# Fitting an antibody to a charged site on a MarR family regulator

How does a binder grip a surface where acids and bases sit side by side? A charge that suits one target residue may repel the next, and burying either costs its contact with water. That was the problem posed by this MarR family transcriptional regulator from Streptomycetaceae, shown as a sequence that may represent one domain.

Target: MTDTATTNRCHCGCQTAIGYGRTFAAGHDKIAEAAYLAVHHNGSVAELLKSQGYGPDNPVTDAAVEAGAWKKCDHCDYKGAPESIRNHMAKVQKAENTQRESLEKSVRALGGTWDPSRGMQTLRDAGYHPSEKYIREVYRRLADSGLLEKVDEHRAIYFVIEK

Starting antibody Fv: VH: EVQLVESGGGLVQPGGSLRLSCAASGFDFSKRMIHWVRQAPGKGLEWVASISIKNGFTYYADSVKGRFTISADTSKNTAYLQMNSLRAEDTAVYYCAREEYIETEDYPIGFDYWGQGTLVTVSS VL: DIQMTQSPSSLSASVGDRVTITCRASQDIDEYLAWYQQKPGKAPKLLIYSADTLQSGVPSRFSGSRSGTDFTLTISSLQPEDFATYYCQQNRDYSGQWTFGQGTKVEIK

Predicted complex (target, then binder):
Amino acid sequence: MTDTATTNRCHCGCQTAIGYGRTFAAGHDKIAEAAYLAVHHNGSVAELLKSQGYGPDNPVTDAAVEAGAWKKCDHCDYKGAPESIRNHMAKVQKAENTQRESLEKSVRALGGTWDPSRGMQTLRDAGYHPSEKYIREVYRRLADSGLLEKVDEHRAIYFVIEK
Amino acid sequence: EVQLVESGGGLVQPGGSLRLSCAASGFDFSKRMIHWVRQAPGKGLEWVASISIKNGFTYYADSVKGRFTISADTSKNTAYLQMNSLRAEDTAVYYCAREEYIETEDYPIGFDYWGQGTLVTVSS
Amino acid sequence: DIQMTQSPSSLSASVGDRVTITCRASQDIDEYLAWYQQKPGKAPKLLIYSADTLQSGVPSRFSGSRSGTDFTLTISSLQPEDFATYYCQQNRDYSGQWTFGQGTKVEIK
């Protein structure tokens, strides 16, 4: 009987035969990782990261972005691999469209005079957390489209144009 | 070169009147807000009044409402502060200042140019 | 009405020291806070706008920050030319007010 011990085997050391191009049997990468941490870092991811100079003041996630392996959202602190960031950005864009439409609807329905404080409060009441800069941008768009007209050229105060 | 020059300060008795001028040059006067800010001797800065030149809107601190009137003459590139019913506590150096803002963001910056001030003394 | 409260009223520091001046707004003013420097006998000079943005020509040792209605001006390494009085100002344009703090005098020793 010929020994076939030259087949590909799981790198955790369990001797399980695995397919070409694989390194671990399913889930055994996590077993090997835990064993390495137990031997070298007291079972602590924090100790591993510390040994490489990472911690609260030097995050490894920032290093991943710097190295180009991960990306950061342009609008928040979200970081992730390329597919994760693309999915995040699509969700952010959809939420912004809904927020803008909610504000426009309220402006049309309520009429009157609109300053950024009113716009922010209106969106907060609808469950959003807008910045004042965002409200000013929406008001400029609504003025460009003819819904709003600026009261004073040097202040962000608008009124609704009657239809 | 942006320049603001105040004039018209001097000694006046309580209850009297005085008109300050702020002559502007080196920028489009009609596209700015002009502000008056005063500083009593040894004291801090106090905003007094503002005018949106193009639209003519005016704003006043509570301490001067009903007594002071801000105006502008765009043909002379000059803002004015008419001060009536003057009191001892109106004694101050009066500065005029230009407000800068980012037009594409509809966004105020701050008072980026100031005159050198004119002294108003209200004393018996 | 919006009130701006600065602290401290005055301070003394040595060249090279880190200096911190704080300003508190009585209500929300978002990021619309400016910092000014005034030297004796001179008009004020704009240093910082939008709470944290340096005006052109201002040395990088000056910085600003915001936490809610609390605003901070920091001079990272005080220089002899930084002897002056510093003022914060809220300039939220649609408030109709342009309110200054009472000032902080910085003396170099």

Residues are numbered sequentially along each chain. All structures and binding effects here were inferred by computation, not observed. Each step modified the baseline, the best design up to that point.

## Around the target's Asp152 and Arg140

Step 1 changed heavy Ser52 to Ala, heavy Pro108 to Gln, light Arg92 to Met and light Ser95 to Ala. Ser52 had hydrogen-bonded to target Asp152, Pro108 had grazed target Arg136, and Arg92 had formed a salt bridge with target Glu132. Ser95 had no steady partner. The variant was much less likely to bind, by the model. No reliable pose emerged, so the loss of polar partners was only a possible explanation.

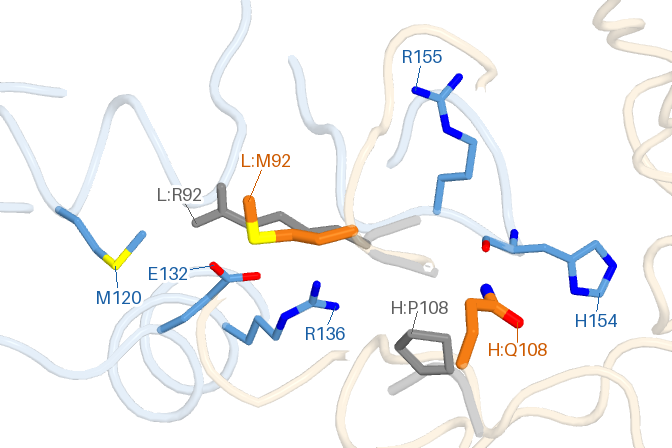
Light Arg92 to Met and heavy Pro108 to Gln, overlaid on the earlier pose near target Glu132 and Arg136, with old side chains gray, new ones orange and target residues blue. These views use one predicted model apiece and draw its polar contacts as dashes; the text follows the consensus of the predictions, so the two can differ.

Step 2 changed heavy Met33 to Arg and heavy Thr104 to Glu. Met33 had rested against target His154, while the backbone of Thr104 hydrogen-bonded to target Arg140. The pair was predicted to weaken binding greatly. Both new charges looked complementary to the nearby target surface, but the complex was too uncertain to show what went amiss.

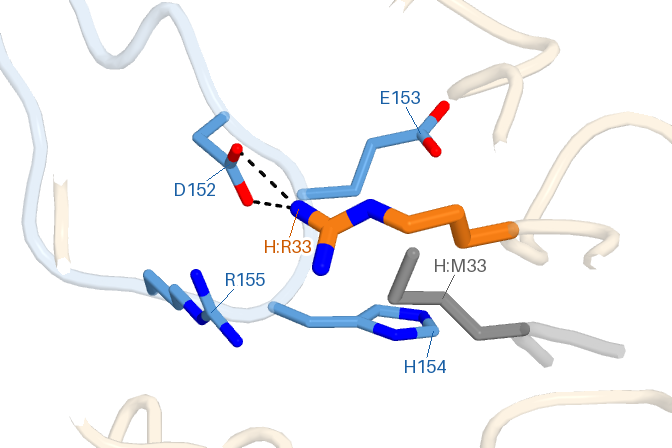
Heavy Met33 to Arg beside target Asp152, Glu153 and His154.

Step 3 changed heavy Asn55 to Ala, heavy Asp106 to Glu, light Ser95 to Gln and light Gly96 to Trp. Asn55 had hydrogen-bonded to the backbone of target Glu153. Asp106 had bridged to target Lys150 and touched Arg136, Ala156 and Tyr158. Gly96 had brushed target Arg155, and Ser95 had no lasting contact. The set was computed to be highly unfavorable and left the pose unresolved. A longer acid or a bulky indole may have crowded the site.

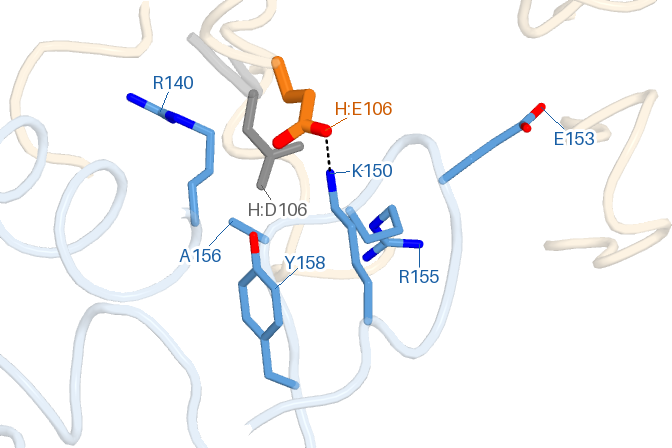
Heavy Asp106 to Glu near target Lys150, Ala156 and Tyr158.

Step 4 changed heavy Ser52 to Trp, heavy Asn55 to Leu, light Tyr32 to Gln and light Gly96 to Ile. The heavy residues had bonded to target Asp152 and Glu153. Tyr32 had lain against target Glu132 and Arg136, hydrogen-bonding to the latter, and Gly96 had skimmed target Arg155. This was a far poorer predicted binder, with no dependable placement. Putting hydrophobic bulk beside target acids was one plausible cost.

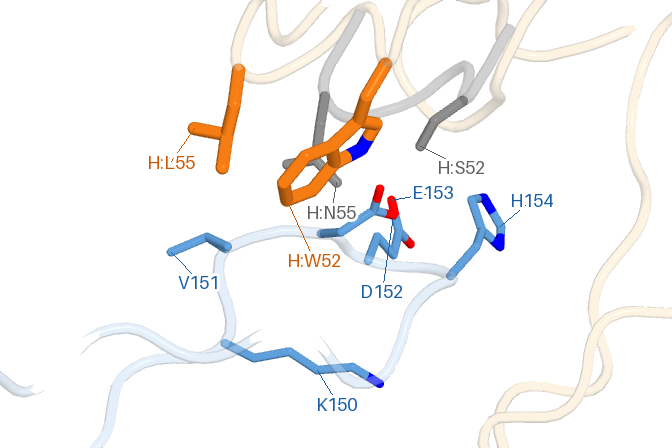
Heavy Ser52 to Trp and heavy Asn55 to Leu near target Asp152 and Glu153.

## The helix carrying Glu132 and the loop opposite

Step 5 changed heavy Met33 to Lys, heavy Thr104 to Glu, light Asp30 to Tyr and light Arg92 to Leu. Met33 had touched target His154, and Thr104 target Arg140. Asp30 had pressed against the like charge of target Glu132, the salt-bridge partner of Arg92. The combination was expected to enhance affinity greatly and became the baseline.

Lys33 formed a salt bridge with target Asp152 and a hydrogen bond to the Glu153 backbone. Tyr30 lay against target Met120 and Glu132, while Glu104 and Leu92 only grazed the target. Elsewhere, heavy Asp106 gained contact with target His154, and heavy Lys54 and light Tyr94 lost some packing. Pairing one target acid and relieving repulsion at another probably helped, though no substitution was isolated. Glu104, shared with step 2, was evidently tolerable in this company.

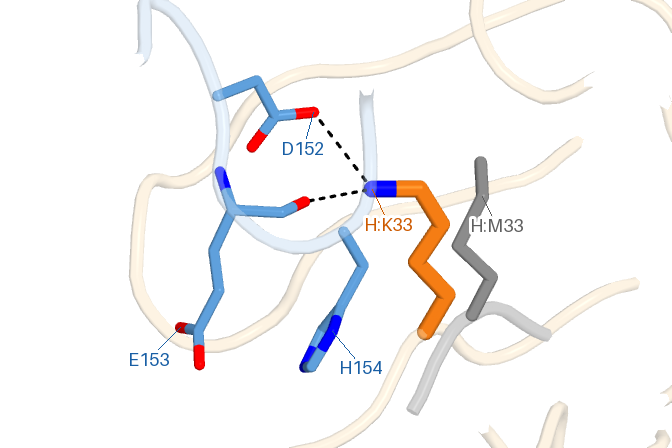
Heavy Met33 to Lys beside target Asp152, Glu153 and His154.

Step 6 changed light Glu31 to Asp and light Tyr32 to Trp. Glu31 had bridged to target Lys133 but sat close to the acidic Glu132. Tyr32 had stacked against and hydrogen-bonded to target Glu132 and Arg136. The result was a better predicted binder, and both substitutions joined the baseline. Asp31 kept the salt bridge without the close like charge. Trp32 kept the bond to Glu132, lost the one to Arg136, and spread across both residues and Lys133. The shorter acid, the broader ring or both may have improved the fit.

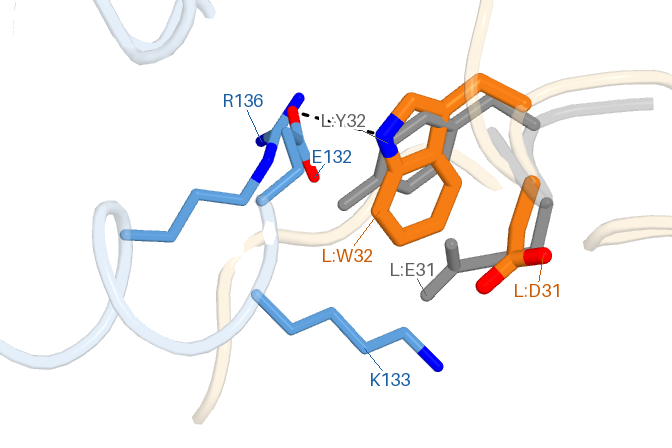
Light Tyr32 to Trp and light Glu31 to Asp against target Glu132, Lys133 and Arg136.

## The aromatic contacts and the heavy chain's third loop

Step 7 changed heavy Ser52 to Asn, heavy Tyr101 to Ala, light Tyr30 to Leu and light Ser95 to Glu. On the target, Ser52 had bonded to Asp152, Tyr101 had leaned on His154, Tyr30 had covered Met120 and Glu132, and Ser95 had grazed Arg155. These substitutions were predicted to weaken binding sharply. The model could not settle on a complex, perhaps because aromatic surface was removed from both chains.

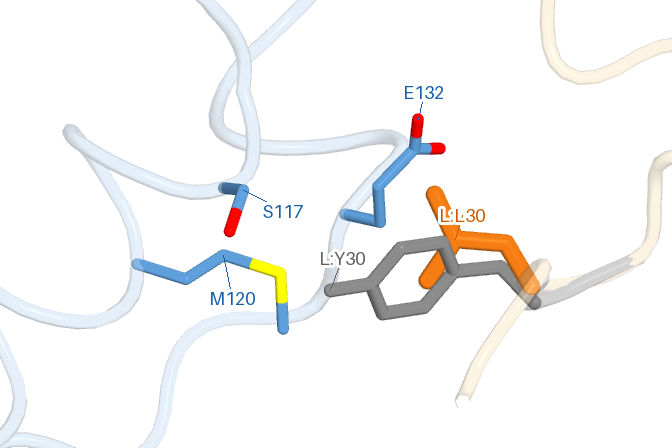
Light Tyr30 to Leu, overlaid on the earlier pose near target Met120 and Glu132.

Step 8 changed heavy Glu105 to Asp, heavy Asp106 to Glu, light Tyr94 to Ser and light Ser95 to Leu. Glu105 had engaged target Arg140, and Asp106 target Lys150 and His154. Tyr94 had nestled among target Asp115, Pro116, Arg136, Ala156 and Ile157, bonding to Glu132 and, through its backbone, Arg155. Ser95 had brushed that arginine. The model judged this variant far less likely to bind and offered no trustworthy pose. Serine could hardly fill the tyrosine's space, and the acids kept their charge but changed their reach.

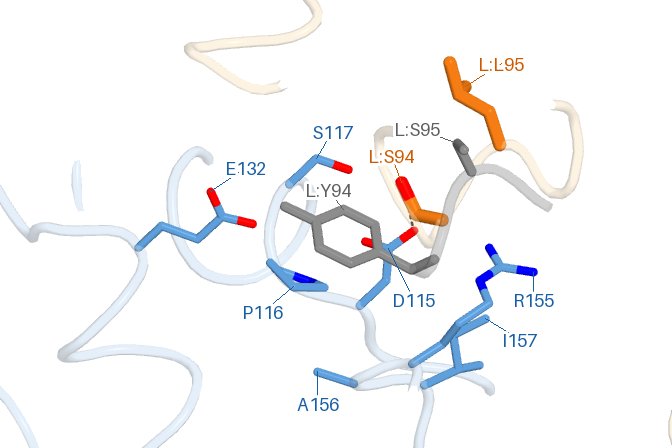
Light Tyr94 to Ser and light Ser95 to Leu near target Pro116, Arg155 and Ile157.

Step 9 changed heavy Tyr101 to Asp, heavy Asp106 to Asn, heavy Pro108 to Tyr and light Tyr30 to Ser. Tyr101 and Asp106 had shared target His154, with Asp106 also bridging to Lys150. Pro108 had skimmed target Arg136, and Tyr30 had met target Met120 and Glu132. A large reduction in affinity was expected. With the geometry uncertain, the missing charge, lost packing and altered loop shape all remained suspects.

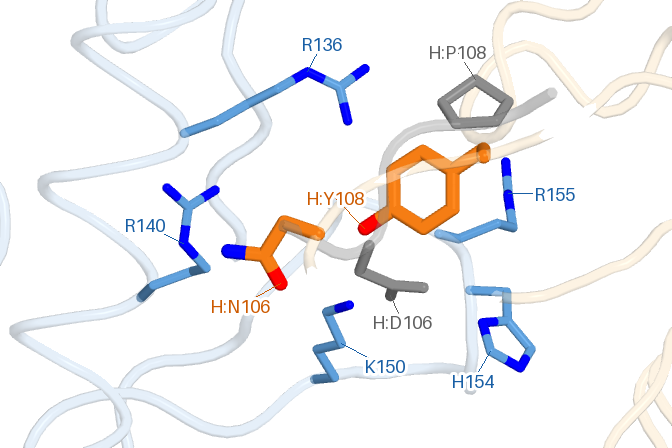
Heavy Asp106 to Asn and heavy Pro108 to Tyr, overlaid on the earlier pose near target Arg136, Lys150 and His154.

Step 10 changed heavy Ser52 to Ala, heavy Phe57 to Leu, heavy Tyr101 to Ser and light Tyr94 to Phe. Ser52 had bonded to target Asp152, Phe57 had covered target Val151 and Asp152, and Tyr101 had touched target His154. Tyr94 had combined broad packing with a bond to target Glu132. The outcome was computed to be strongly unfavorable, with no convincing pose. Losing the hydroxyls that faced target acids may have mattered, as may the lost rings.

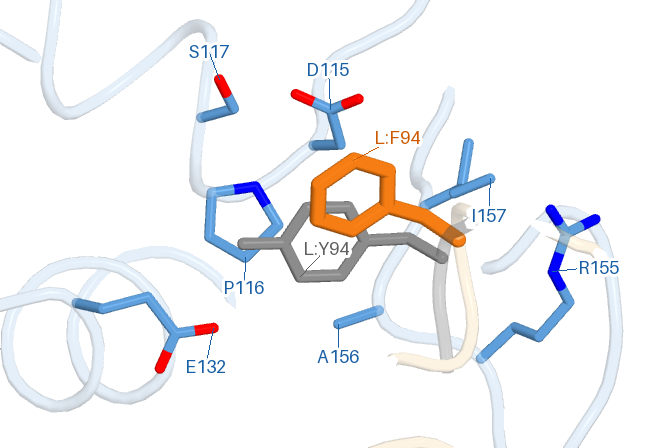
Light Tyr94 to Phe, overlaid on the earlier pose near target Pro116, Glu132 and Ile157.

## Along the loop from Asp152 to Ala156

Step 11 changed heavy Lys33 to Met, heavy Ile34 to Met, heavy Asn55 to Ser and light Leu92 to Arg. Lys33 had bridged to target Asp152 and, like Asn55, bonded to the Glu153 backbone. Ile34 had no steady contact, and Leu92 had grazed target Glu132 and Arg136. This variant was a much poorer predicted binder. Met33 returned to target His154, which heavy Asp106 released, and Ser55 bonded to target Glu153. Neither Met34 nor Arg92 found a steady partner. The lost lysine salt bridge was a likely contributor, though not tested alone.

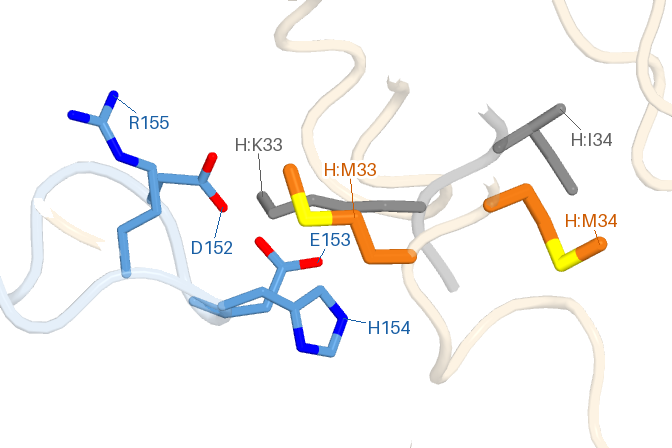
Heavy Lys33 to Met and heavy Ile34 to Met near target Asp152 and His154.

Step 12 changed heavy Asn55 to Ser and light Asp93 to Asn. Asn55 had held the target's Glu153 backbone. Asp93 had bridged to target Arg136, lain against Arg155 and formed hydrogen bonds with Arg155 and the Ala156 backbone. The pair was expected to reduce affinity severely, and no clear pose remained. Asparagine preserved size but removed charge, suggesting that the salt bridge mattered.

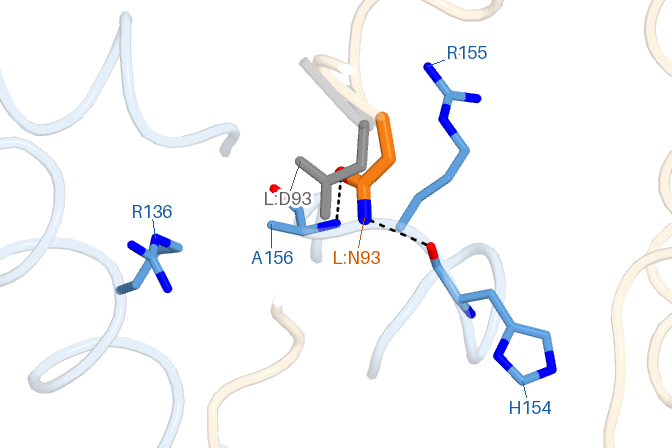
Light Asp93 to Asn near target Arg136, Arg155 and Ala156.

Step 13 changed heavy Tyr101 to His, at the contact with target His154, and light Asp93 to Ala, between target Arg136 and Arg155. By the model, binding became much less likely. The placement was unreliable, but alanine could supply neither the acid's charge nor its side-chain hydrogen bonding.

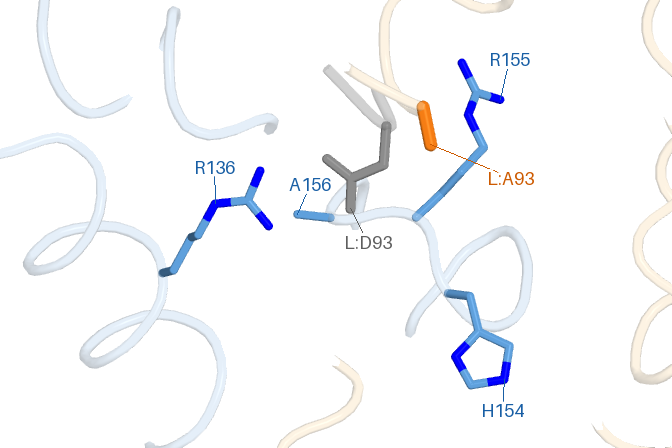
Light Asp93 to Ala, overlaid on the earlier pose near target Arg136 and Arg155.

Step 14 changed heavy Asn55 to His, at the target's Glu153 backbone, and light Asp93 to Leu, at the Arg136 salt bridge. This was predicted to weaken binding greatly, again without a settled complex. An amide, a small side chain and a hydrophobic one had all accompanied large losses at light position 93. That pointed to a need for the acid, although each came with a heavy-chain substitution.

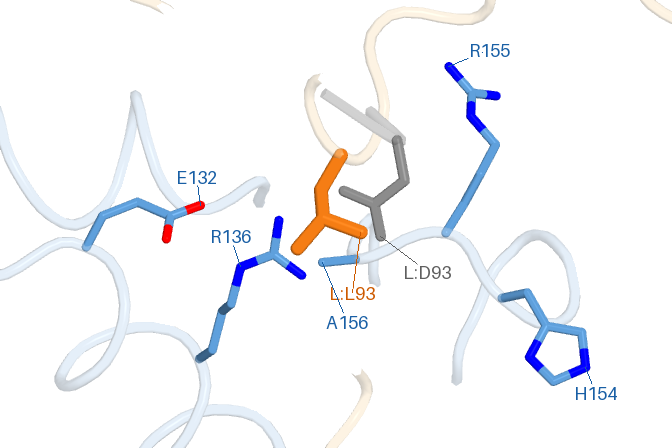
Light Asp93 to Leu near target Arg136, Arg155 and Ala156.

Step 15 changed heavy Ser52 to Glu and heavy Phe57 to Leu. Ser52 had bonded to target Asp152, and Phe57 had rested on Val151 and Asp152. The pair was computed to be unfavorable. Leu57 kept the same neighbors, while Glu52 bonded to target His154 but brought its charge close to Asp152. Heavy Lys33 and Asn55 lost their bonds to the target's Glu153 backbone. Repulsion and a disturbed network probably outweighed the new bonds.

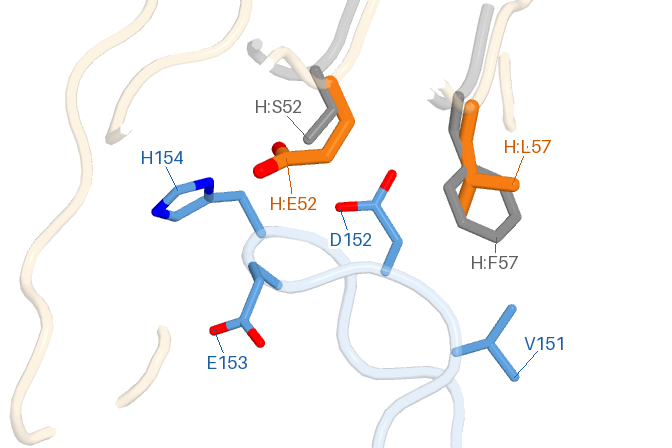
Heavy Ser52 to Glu and heavy Phe57 to Leu near target Val151, Asp152 and His154.

## What the site asks of a binder

The best design was the baseline from step 6, a far better predicted binder than the start, with a confidently modelled interface. It carried heavy Lys33 and Glu104 and light Tyr30, Asp31, Trp32 and Leu92.

Final sequence: VH: EVQLVESGGGLVQPGGSLRLSCAASGFDFSKRKIHWVRQAPGKGLEWVASISIKNGFTYYADSVKGRFTISADTSKNTAYLQMNSLRAEDTAVYYCAREEYIEEEDYPIGFDYWGQGTLVTVSS VL: DIQMTQSPSSLSASVGDRVTITCRASQDIYDWLAWYQQKPGKAPKLLIYSADTLQSGVPSRFSGSRSGTDFTLTISSLQPEDFATYYCQQNLDYSGQWTFGQGTKVEIK

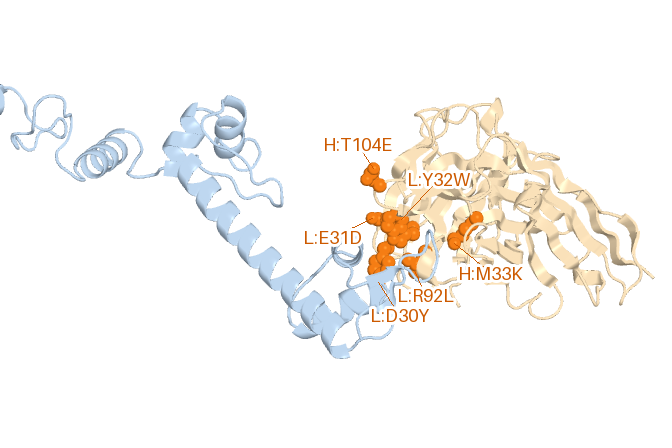
The final complex, with the target pale blue, the binder pale orange and side chains that differ from the start as orange spheres.

At target Asp152 and Glu153, the predictions favored heavy Lys33 supported by small polar partners, heavy Ser52 and Asn55. Heavy Phe57, Tyr59 and Tyr101 lined the same target loop. The target's bases were met by short acids: light Asp93 at Arg136, light Asp31 at Lys133 and heavy Asp106 at Lys150. Around target Glu132, the predictions favored neutral aromatics at light positions 30, 32 and 94, with Trp32 and Tyr94 also hydrogen-bonding to it.

Because substitutions came in groups, these preferences remained inferences. Together they argued against placing acids close to target Glu132 or Asp152, neutralizing light Asp93, altering heavy Ser52 or Asp106, and trimming the aromatic rings that covered the site.